A glutamate in a loop near the start of the target's chain offers a binder both a charged side chain and a stretch of open backbone. It lies at one end of a site made of loops and strands on a cupin from Bacillaceae, and the binder here is a nanobody.

Target sequence: MEIKSLSEYQEFSETSFKKQIIFQKQESVVFKLNFMPGQALPLHKHPGTQVYLLVLEGVGEVQLEEEKKKVTTGDVIHVDGDELFAFANTGDTKTSLYVFLNKIPDERYAKNI

Starting nanobody: QVQLVESGGGLVQAGGSLRLACIASGRGFDLYTVAWFRQAPGKEREFVAAIRGWTDKTYYGESVKGRFTISRDNAKNTVYLQMNRLKPEDTAVYFCAADPNGGYRPDRPENYEFWGQGTQVTVSS

Predicted complex (target, then binder):
Amino acid sequence: MEIKSLSEYQEFSETSFKKQIIFQKQESVVFKLNFMPGQALPLHKHPGTQVYLLVLEGVGEVQLEEEKKKVTTGDVIHVDGDELFAFANTGDTKTSLYVFLNKIPDERYAKNI
Amino acid sequence: QVQLVESGGGLVQAGGSLRLACIASGRGFDLYTVAWFRQAPGKEREFVAAIRGWTDKTYYGESVKGRFTISRDNAKNTVYLQMNRLKPEDTAVYFCAADPNGGYRPDRPENYEFWGQGTQVTVSS
């Protein structure tokens, strides 16, 4: 059993957003992204994964392919890893995201025997 | 990945105007913070202006505030620097730079990943 406090994952930088790994397992990664005002995660993909994000603090804007949407504290976001995704802290305060990357095993492993 | 090409530099008399363009190739340019920096011979690189991705919020160096205007045309993947009331001390090579990650301090050259080759601006007396 591993228990960690998000208060230990408060690294911010004026140069770029910060990524801090919380848990790393064979088929999943949990990390926190920390953004000063104006900082952004550029367009990118996570092929073959499912991406789940929680806005822990602050506000921002997401882009999925060509569509942008505003998000705020408490919003939960799902992104298919084969799609282009970007995020920006469009506010005047710090924003943090809790991110879970999940790779689902072959469907045969989910069947009853 | 972004490639940046500056244009619009040249020779102009003091009090005149020039408009620089920074033309980008690549996807997502409207998401990038874009800045202009300049470097005169024998001097350190100086921040001129920036326009943030996503919000288009603008920032200016003290020496150019009120005289220069930065703007963006996302349809053309272009950022402009309108330079008015030019002075001899504005003479420099002007560089366009882009930051996909949005550094907190847009006036810091270390925050910019992509740089153009520069365009010469010369302001005669």

Numbering runs sequentially along each chain, not by an antibody scheme. All structures and outcomes come from prediction, and nothing has been measured at the bench.

That glutamate is the target's E14. The nanobody's CDR3 runs past it and pairs with the backbone of the target's Q39 and A40, while CDR2 rests against the strands and CDR1 reaches toward the target's L43. Each trial mutates the parent, meaning the best design so far, and is compared with it.

Trial 1 makes Y104→K in CDR3. The tyrosine lies against the target's E14, M36 and P37, and its backbone hydrogen-bonds to that of E14. The variant is far less likely to bind, by the model, and has no reliable placement on the target. Lysine might seem a good partner for E14, but it probably cannot replace a broad ring against methionine and proline.

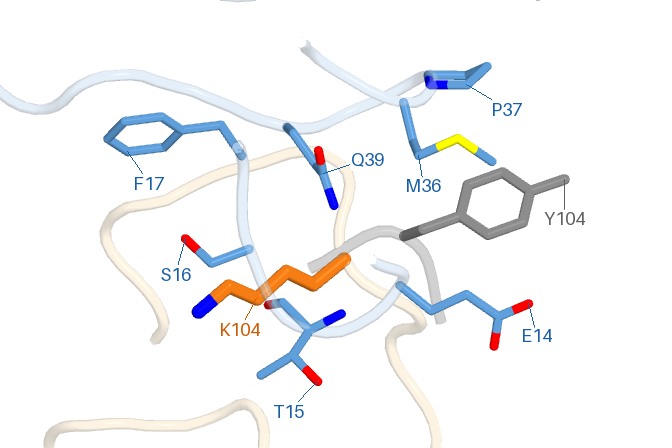
Y104→K overlaid on the parent's pose near the target's E14, M36 and P37, with the old side chain gray, the new one orange and target residues blue. In every panel, a dashed line is a polar contact in that particular model; some don't hold up in repeat predictions, and the text doesn't count them.

Trial 2 makes G102→L, at a CDR3 glycine that shares a backbone hydrogen bond with the target's Q39. Predicted affinity is much lower, and the model cannot settle on a complex. A branched, nonpolar side chain may fit poorly so close to the target's polar backbone.

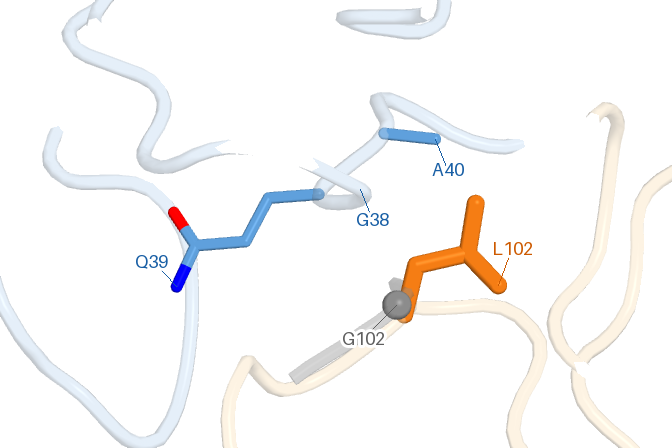
G102→L beside the target's G38, Q39 and A40.

Trial 3 moves along one position with G103→L. This glycine only grazes the target's E14, T15 and Q39. The variant scores far below the parent, with no dependable binding mode. Light contact need not mean spare room, and leucine is plausibly too bulky here.

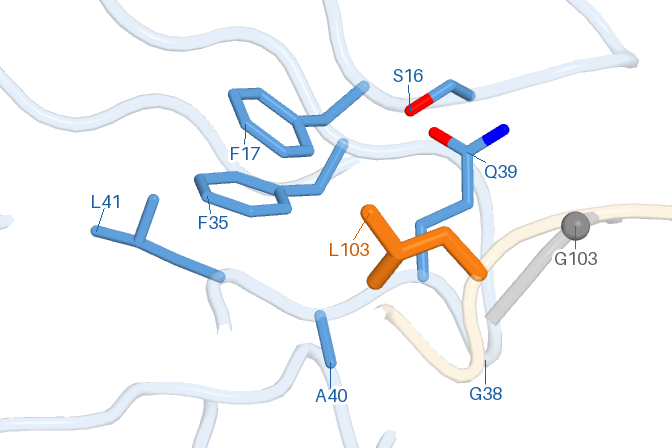
G103→L overlaid on the parent's pose near the target's S16, F17, Q39 and A40.

Trial 4 combines W54→F, N101→A and N111→L. In CDR2, W54 covers the target's E61, V62, Q63, K68, A86, F87 and A88. In CDR3, N101 bonds backbone to backbone with the target's A40, and N111 brushes its E14 and T15. The design is predicted to bind far more weakly, and its position becomes uncertain. Shrinking a ring that covers so much surface is a likely cause, though the mutations cannot be separated.

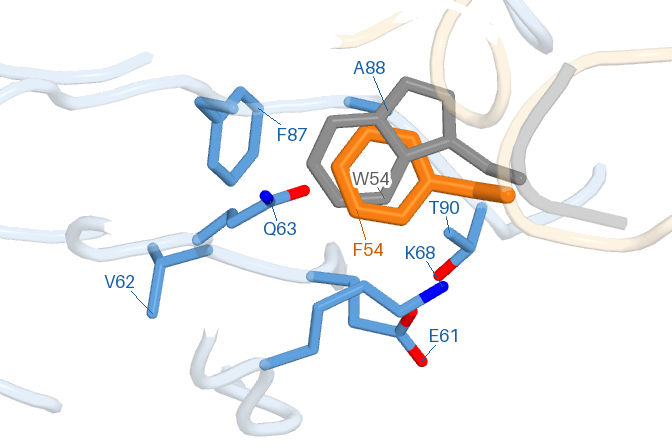
W54→F against the target's E61, V62, Q63, K68, F87 and A88.

Trial 5 brings together L31→V, N101→W and Y104→F. L31, in CDR1, sits against the target's L43 and Q63, while N101 and Y104 hold the backbone of its A40 and E14. Binding is much less likely, by the model, and no convincing complex emerges. The shorter valine, the bulky tryptophan or the missing hydroxyl could each be responsible.

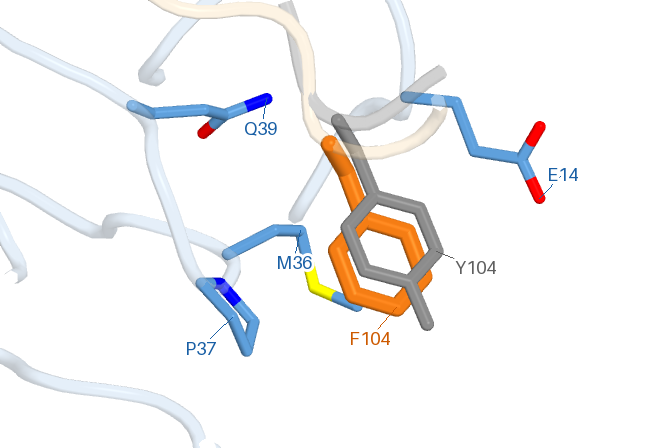
Y104→F near the target's E14, M36 and P37.

Trial 6 replaces two glycines, with G28→M and G103→D. The first skims the target's L43, and the second its E14, T15 and Q39. Predicted affinity is far lower, and the model finds no firm placement. Aspartate may be repelled by the target's E14, or methionine may crowd CDR1.

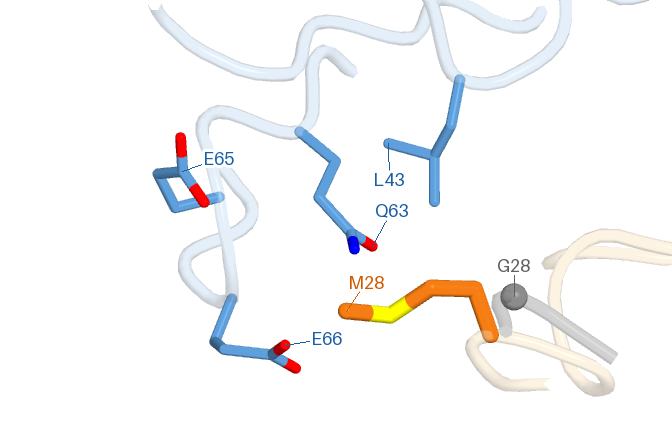
G28→M overlaid on the parent's pose near the target's L43, Q63, E65 and E66.

Trial 7 also replaces two glycines, with G102→Q and G103→S. G102 provides the backbone bond to the target's Q39, and G103 makes only glancing contact. The pair is predicted to bind much more tightly and becomes the parent. Q102 hydrogen-bonds to the backbone of the target's G38 and rests on Q39 and A40, while S103 lies against the target's T15 and bonds to its backbone. The binder's N101 gains contact with the target's S16, and its R52 draws away from the target's G38.

Since leucine fares badly at both positions, the likely lesson is that this exposed backbone suits neutral, polar partners. How the gain divides between the two mutations is unknown.

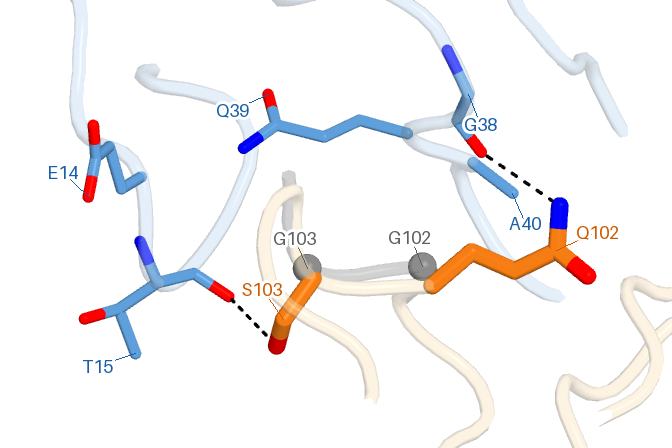
G102→Q and G103→S among the target's E14, T15, G38, Q39 and A40.

Trial 8 reverses a charge with R105→D. In the parent, this CDR3 arginine leans on the target's E14 and forms a salt bridge with it. The variant scores below the parent. D105 puts a negative charge close to E14, so attraction presumably turns to repulsion. A salt bridge gained between the binder's R27 and the target's E65 does not make up the difference.

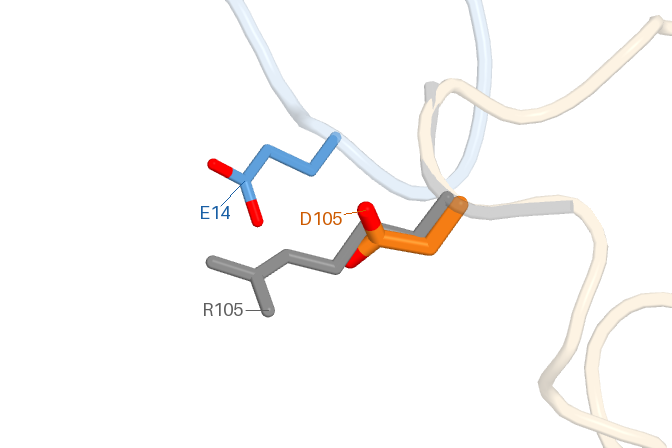
R105→D next to the target's E14.

Trial 9 makes V34→A, at a CDR1 position with no lasting contact with the target. Predicted affinity is higher, and the mutation is carried forward. Alanine makes no steady contact either, and the salt bridge from the binder's D30 to the target's K68 disappears. The contacts do not explain the gain, which may come from a change in the nanobody's own packing.

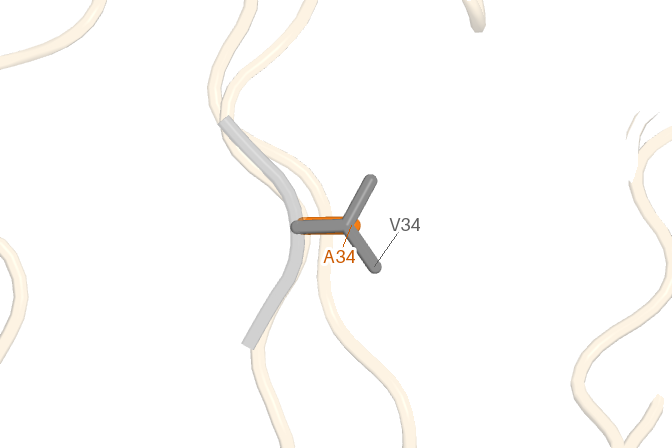
V34→A, with no target residue near enough to draw.

Trial 10 pairs S103→D with R105→Y. The serine bonds to the backbone of the target's T15, and the arginine pairs with its E14. The design is far less likely to bind, by the model. D103 still touches T15 but loses the hydrogen bond, and Y105 contacts E14 with a hydrogen bond in place of the salt bridge. The binder's R27 and N101 also lose their packing on the target's L43 and S16, respectively. Adding a negative charge and removing a positive one near E14 probably both hurt.

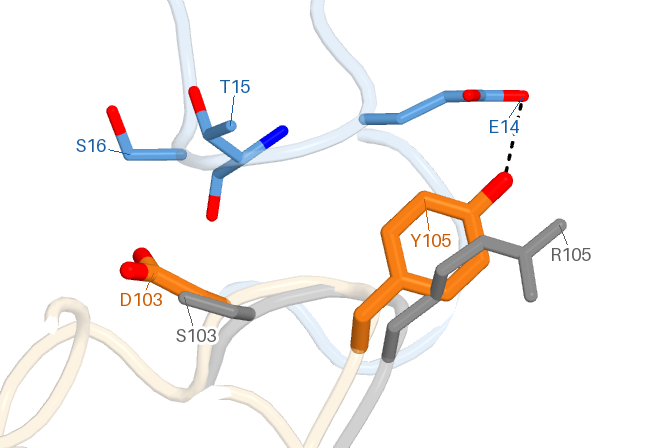
S103→D and R105→Y beside the target's E14, T15 and S16.

Trial 11 combines T55→L, Q102→L and Y104→H. T55, in CDR2, touches the target's T90, Q102 bonds to its G38, and Y104 lies over its E14, M36 and P37. Predicted binding is far weaker, with no trustworthy arrangement of the chains. Leucine's side chain cannot make glutamine's hydrogen bond, and the result echoes trial 2, although the other mutations may contribute.

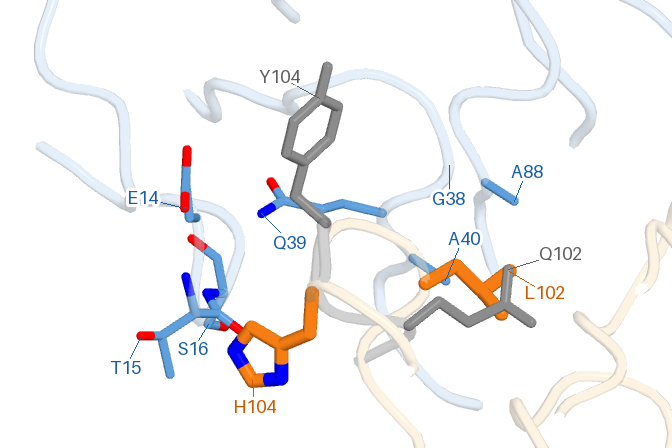
Q102→L and Y104→H overlaid on the parent's pose near the target's E14, G38, Q39 and A40.

Trial 12 makes R52→K and Y104→W. R52, in CDR2, is at the fringe of the target's P37, against which Y104 packs. The variant scores far below the parent. K52 just reaches the target's G38. W104 keeps the backbone bond and the packing on the target's E14 and M36, but loses P37. This suggests that the shape of the ring matters, though the lysine may share the blame.

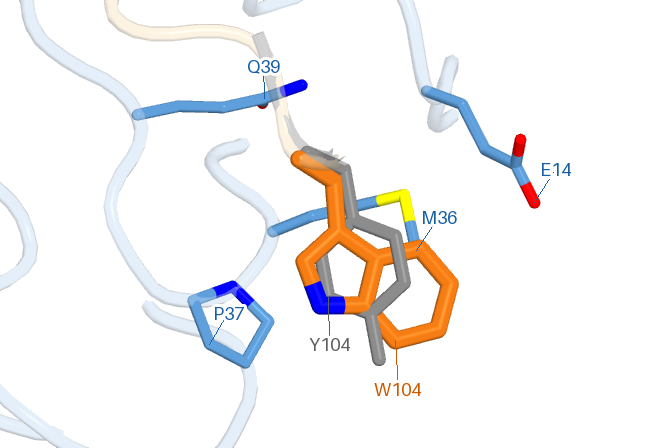
Y104→W near the target's E14, M36 and P37.

Trial 13 makes P100→M and Y104→L in CDR3. The proline rests on the target's P42, and the tyrosine on its E14, M36 and P37. Predicted affinity is much lower. M100 still meets P42 and the binder's D30 regains its salt bridge with the target's K68, but L104, like tryptophan, keeps E14 and M36 while missing P37. That gap may be costly, as may the loss of proline's stiffening effect on the loop.

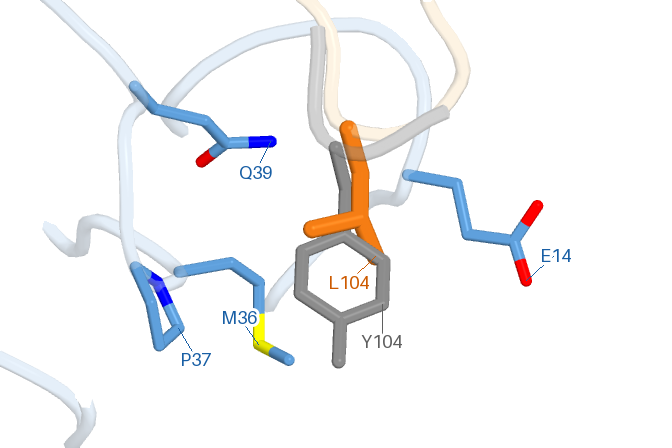
Y104→L near the target's E14, M36 and P37.

Trial 14 combines L31→V, R52→K and T55→H. L31 contacts the target's L43 and Q63, R52 lightly touches its P37, and T55 meets its T90. The model makes binding far less likely and cannot place the nanobody with confidence. Valine may fall short of leucine's partners, but none of these mutations is tested alone.

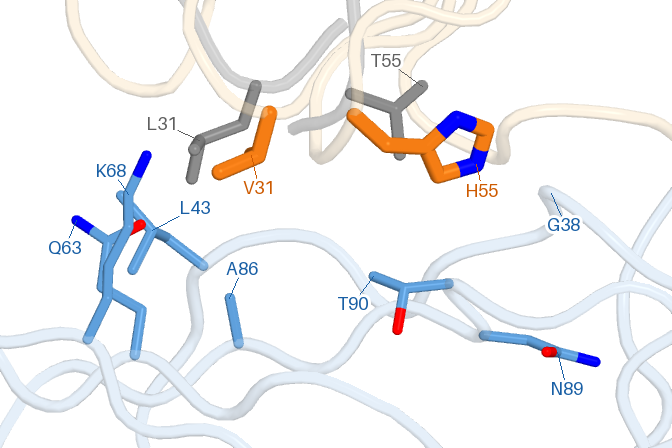
L31→V and T55→H with the target's L43, Q63 and T90.

Trial 15 spans all three loops with R27→P, T55→W and N101→Y. R27 lies on the target's L43 and L84 and forms a salt bridge with its E66. T55 touches the target's T90, and N101 packs against and hydrogen-bonds to its S16, besides holding the A40 backbone. The design is predicted to bind more weakly. P27 has no stable contact, W55 reaches the target's G38 as well as T90, and Y101 trades S16 for the target's F17 and P42 while keeping the A40 bond. The salt bridge from the binder's D30 to the target's K68 returns. Losing the arginine's contacts may outweigh these additions.

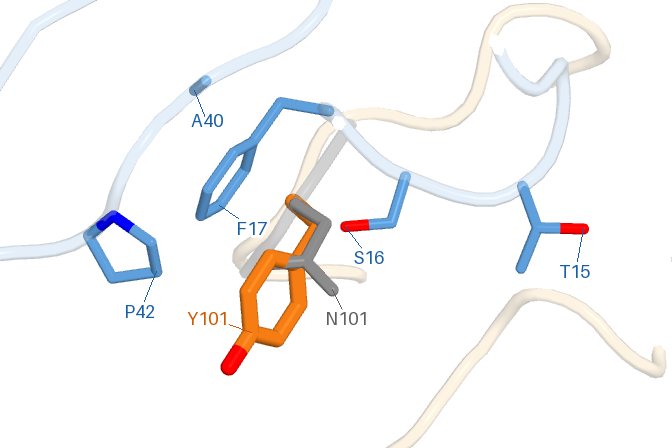
N101→Y among the target's S16, F17, A40 and P42.

Trial 16 makes D30→E, at a CDR1 residue that has no persistent target contact in the parent. Predicted affinity is essentially unchanged, and the parent stays. The longer glutamate finds no steady partner either, which fits a position that contributes little.

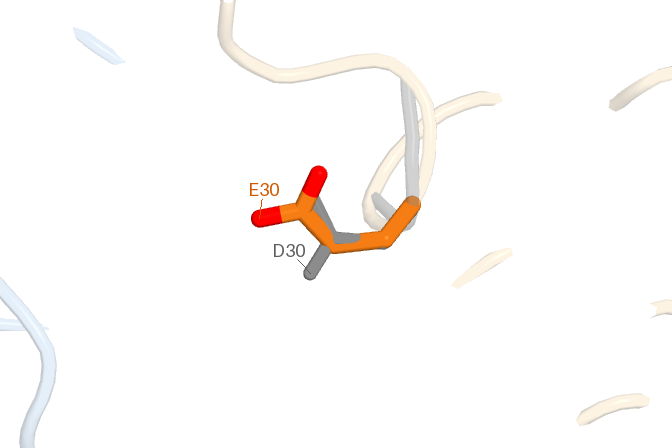
D30→E, with no target residue close enough to show.

Trial 17 combines N101→Y, D107→Y and P109→E, all in CDR3. N101 engages the target's S16 and A40, whereas D107 and P109 have no regular contact with the target. The variant scores above the parent and replaces it. Y101 keeps the A40 backbone bond and lies against the target's S16, F17 and P42, although the binder's S103 loses its hydrogen bond to the target's T15. Y107 and E109 stay out of steady contact. The ring's packing on phenylalanine and proline is a plausible source of the gain, but the same tyrosine appears in the setback of trial 15, and its companions here could act by reshaping the loop.

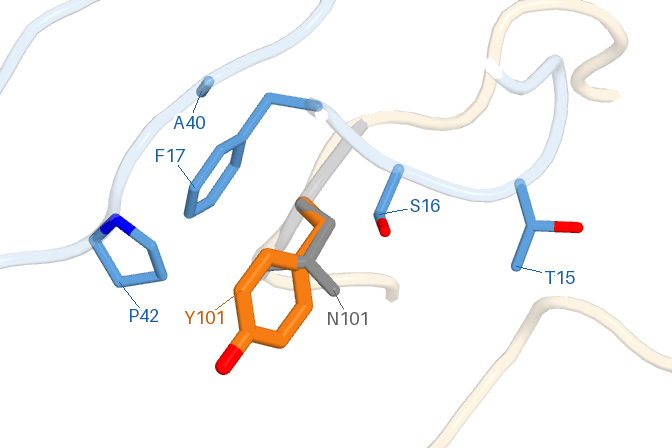
N101→Y with the target's T15, S16, F17, A40 and P42.

The design from trial 17 is the best overall. It carries V34→A, N101→Y, G102→Q, G103→S, D107→Y and P109→E, has a confidently modelled interface, and is predicted to bind far more tightly than the starting nanobody.

Final nanobody: QVQLVESGGGLVQAGGSLRLACIASGRGFDLYTAAWFRQAPGKEREFVAAIRGWTDKTYYGESVKGRFTISRDNAKNTVYLQMNRLKPEDTAVYFCAADPYQSYRPYREENYEFWGQGTQVTVSS

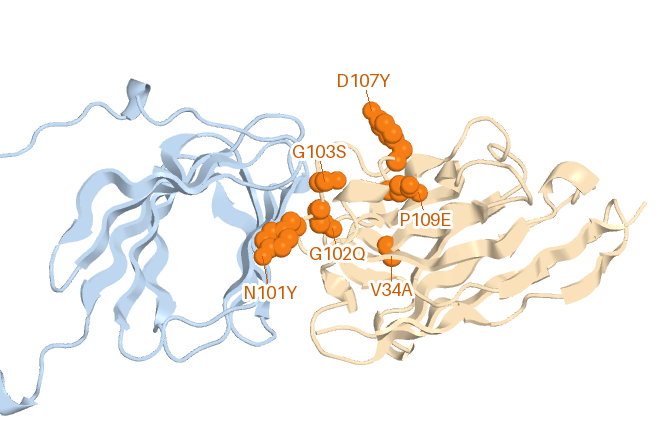
The final complex, with the target pale blue, the binder pale orange and side chains that differ from the start as orange spheres.

For this target, the predictions favor an interface carried by binder positions 100 to 105, laid along the target's backbone. They favor tyrosine at 104, covering the target's E14, M36 and P37, and a positive arginine at 105 to pair with E14. Positions 102 and 103 do best with neutral, polar side chains, glutamine and serine, facing the target's G38 to A40 and T15. More tentatively, proline at 100 and tyrosine at 101 suit the surface around the target's F17 and P42.

Beyond CDR3, the favored designs keep the broad W54 ring on the target's strands, T55 on its T90, and R27 and L31 around its L43, though these are only ever changed alongside other positions. A small alanine at 34 is preferred for reasons the interface does not reveal. The predictions argue against leucine at 102 or 103, negative charge close to the target's E14, and replacing Y104, since every variant without that tyrosine scores far below its parent.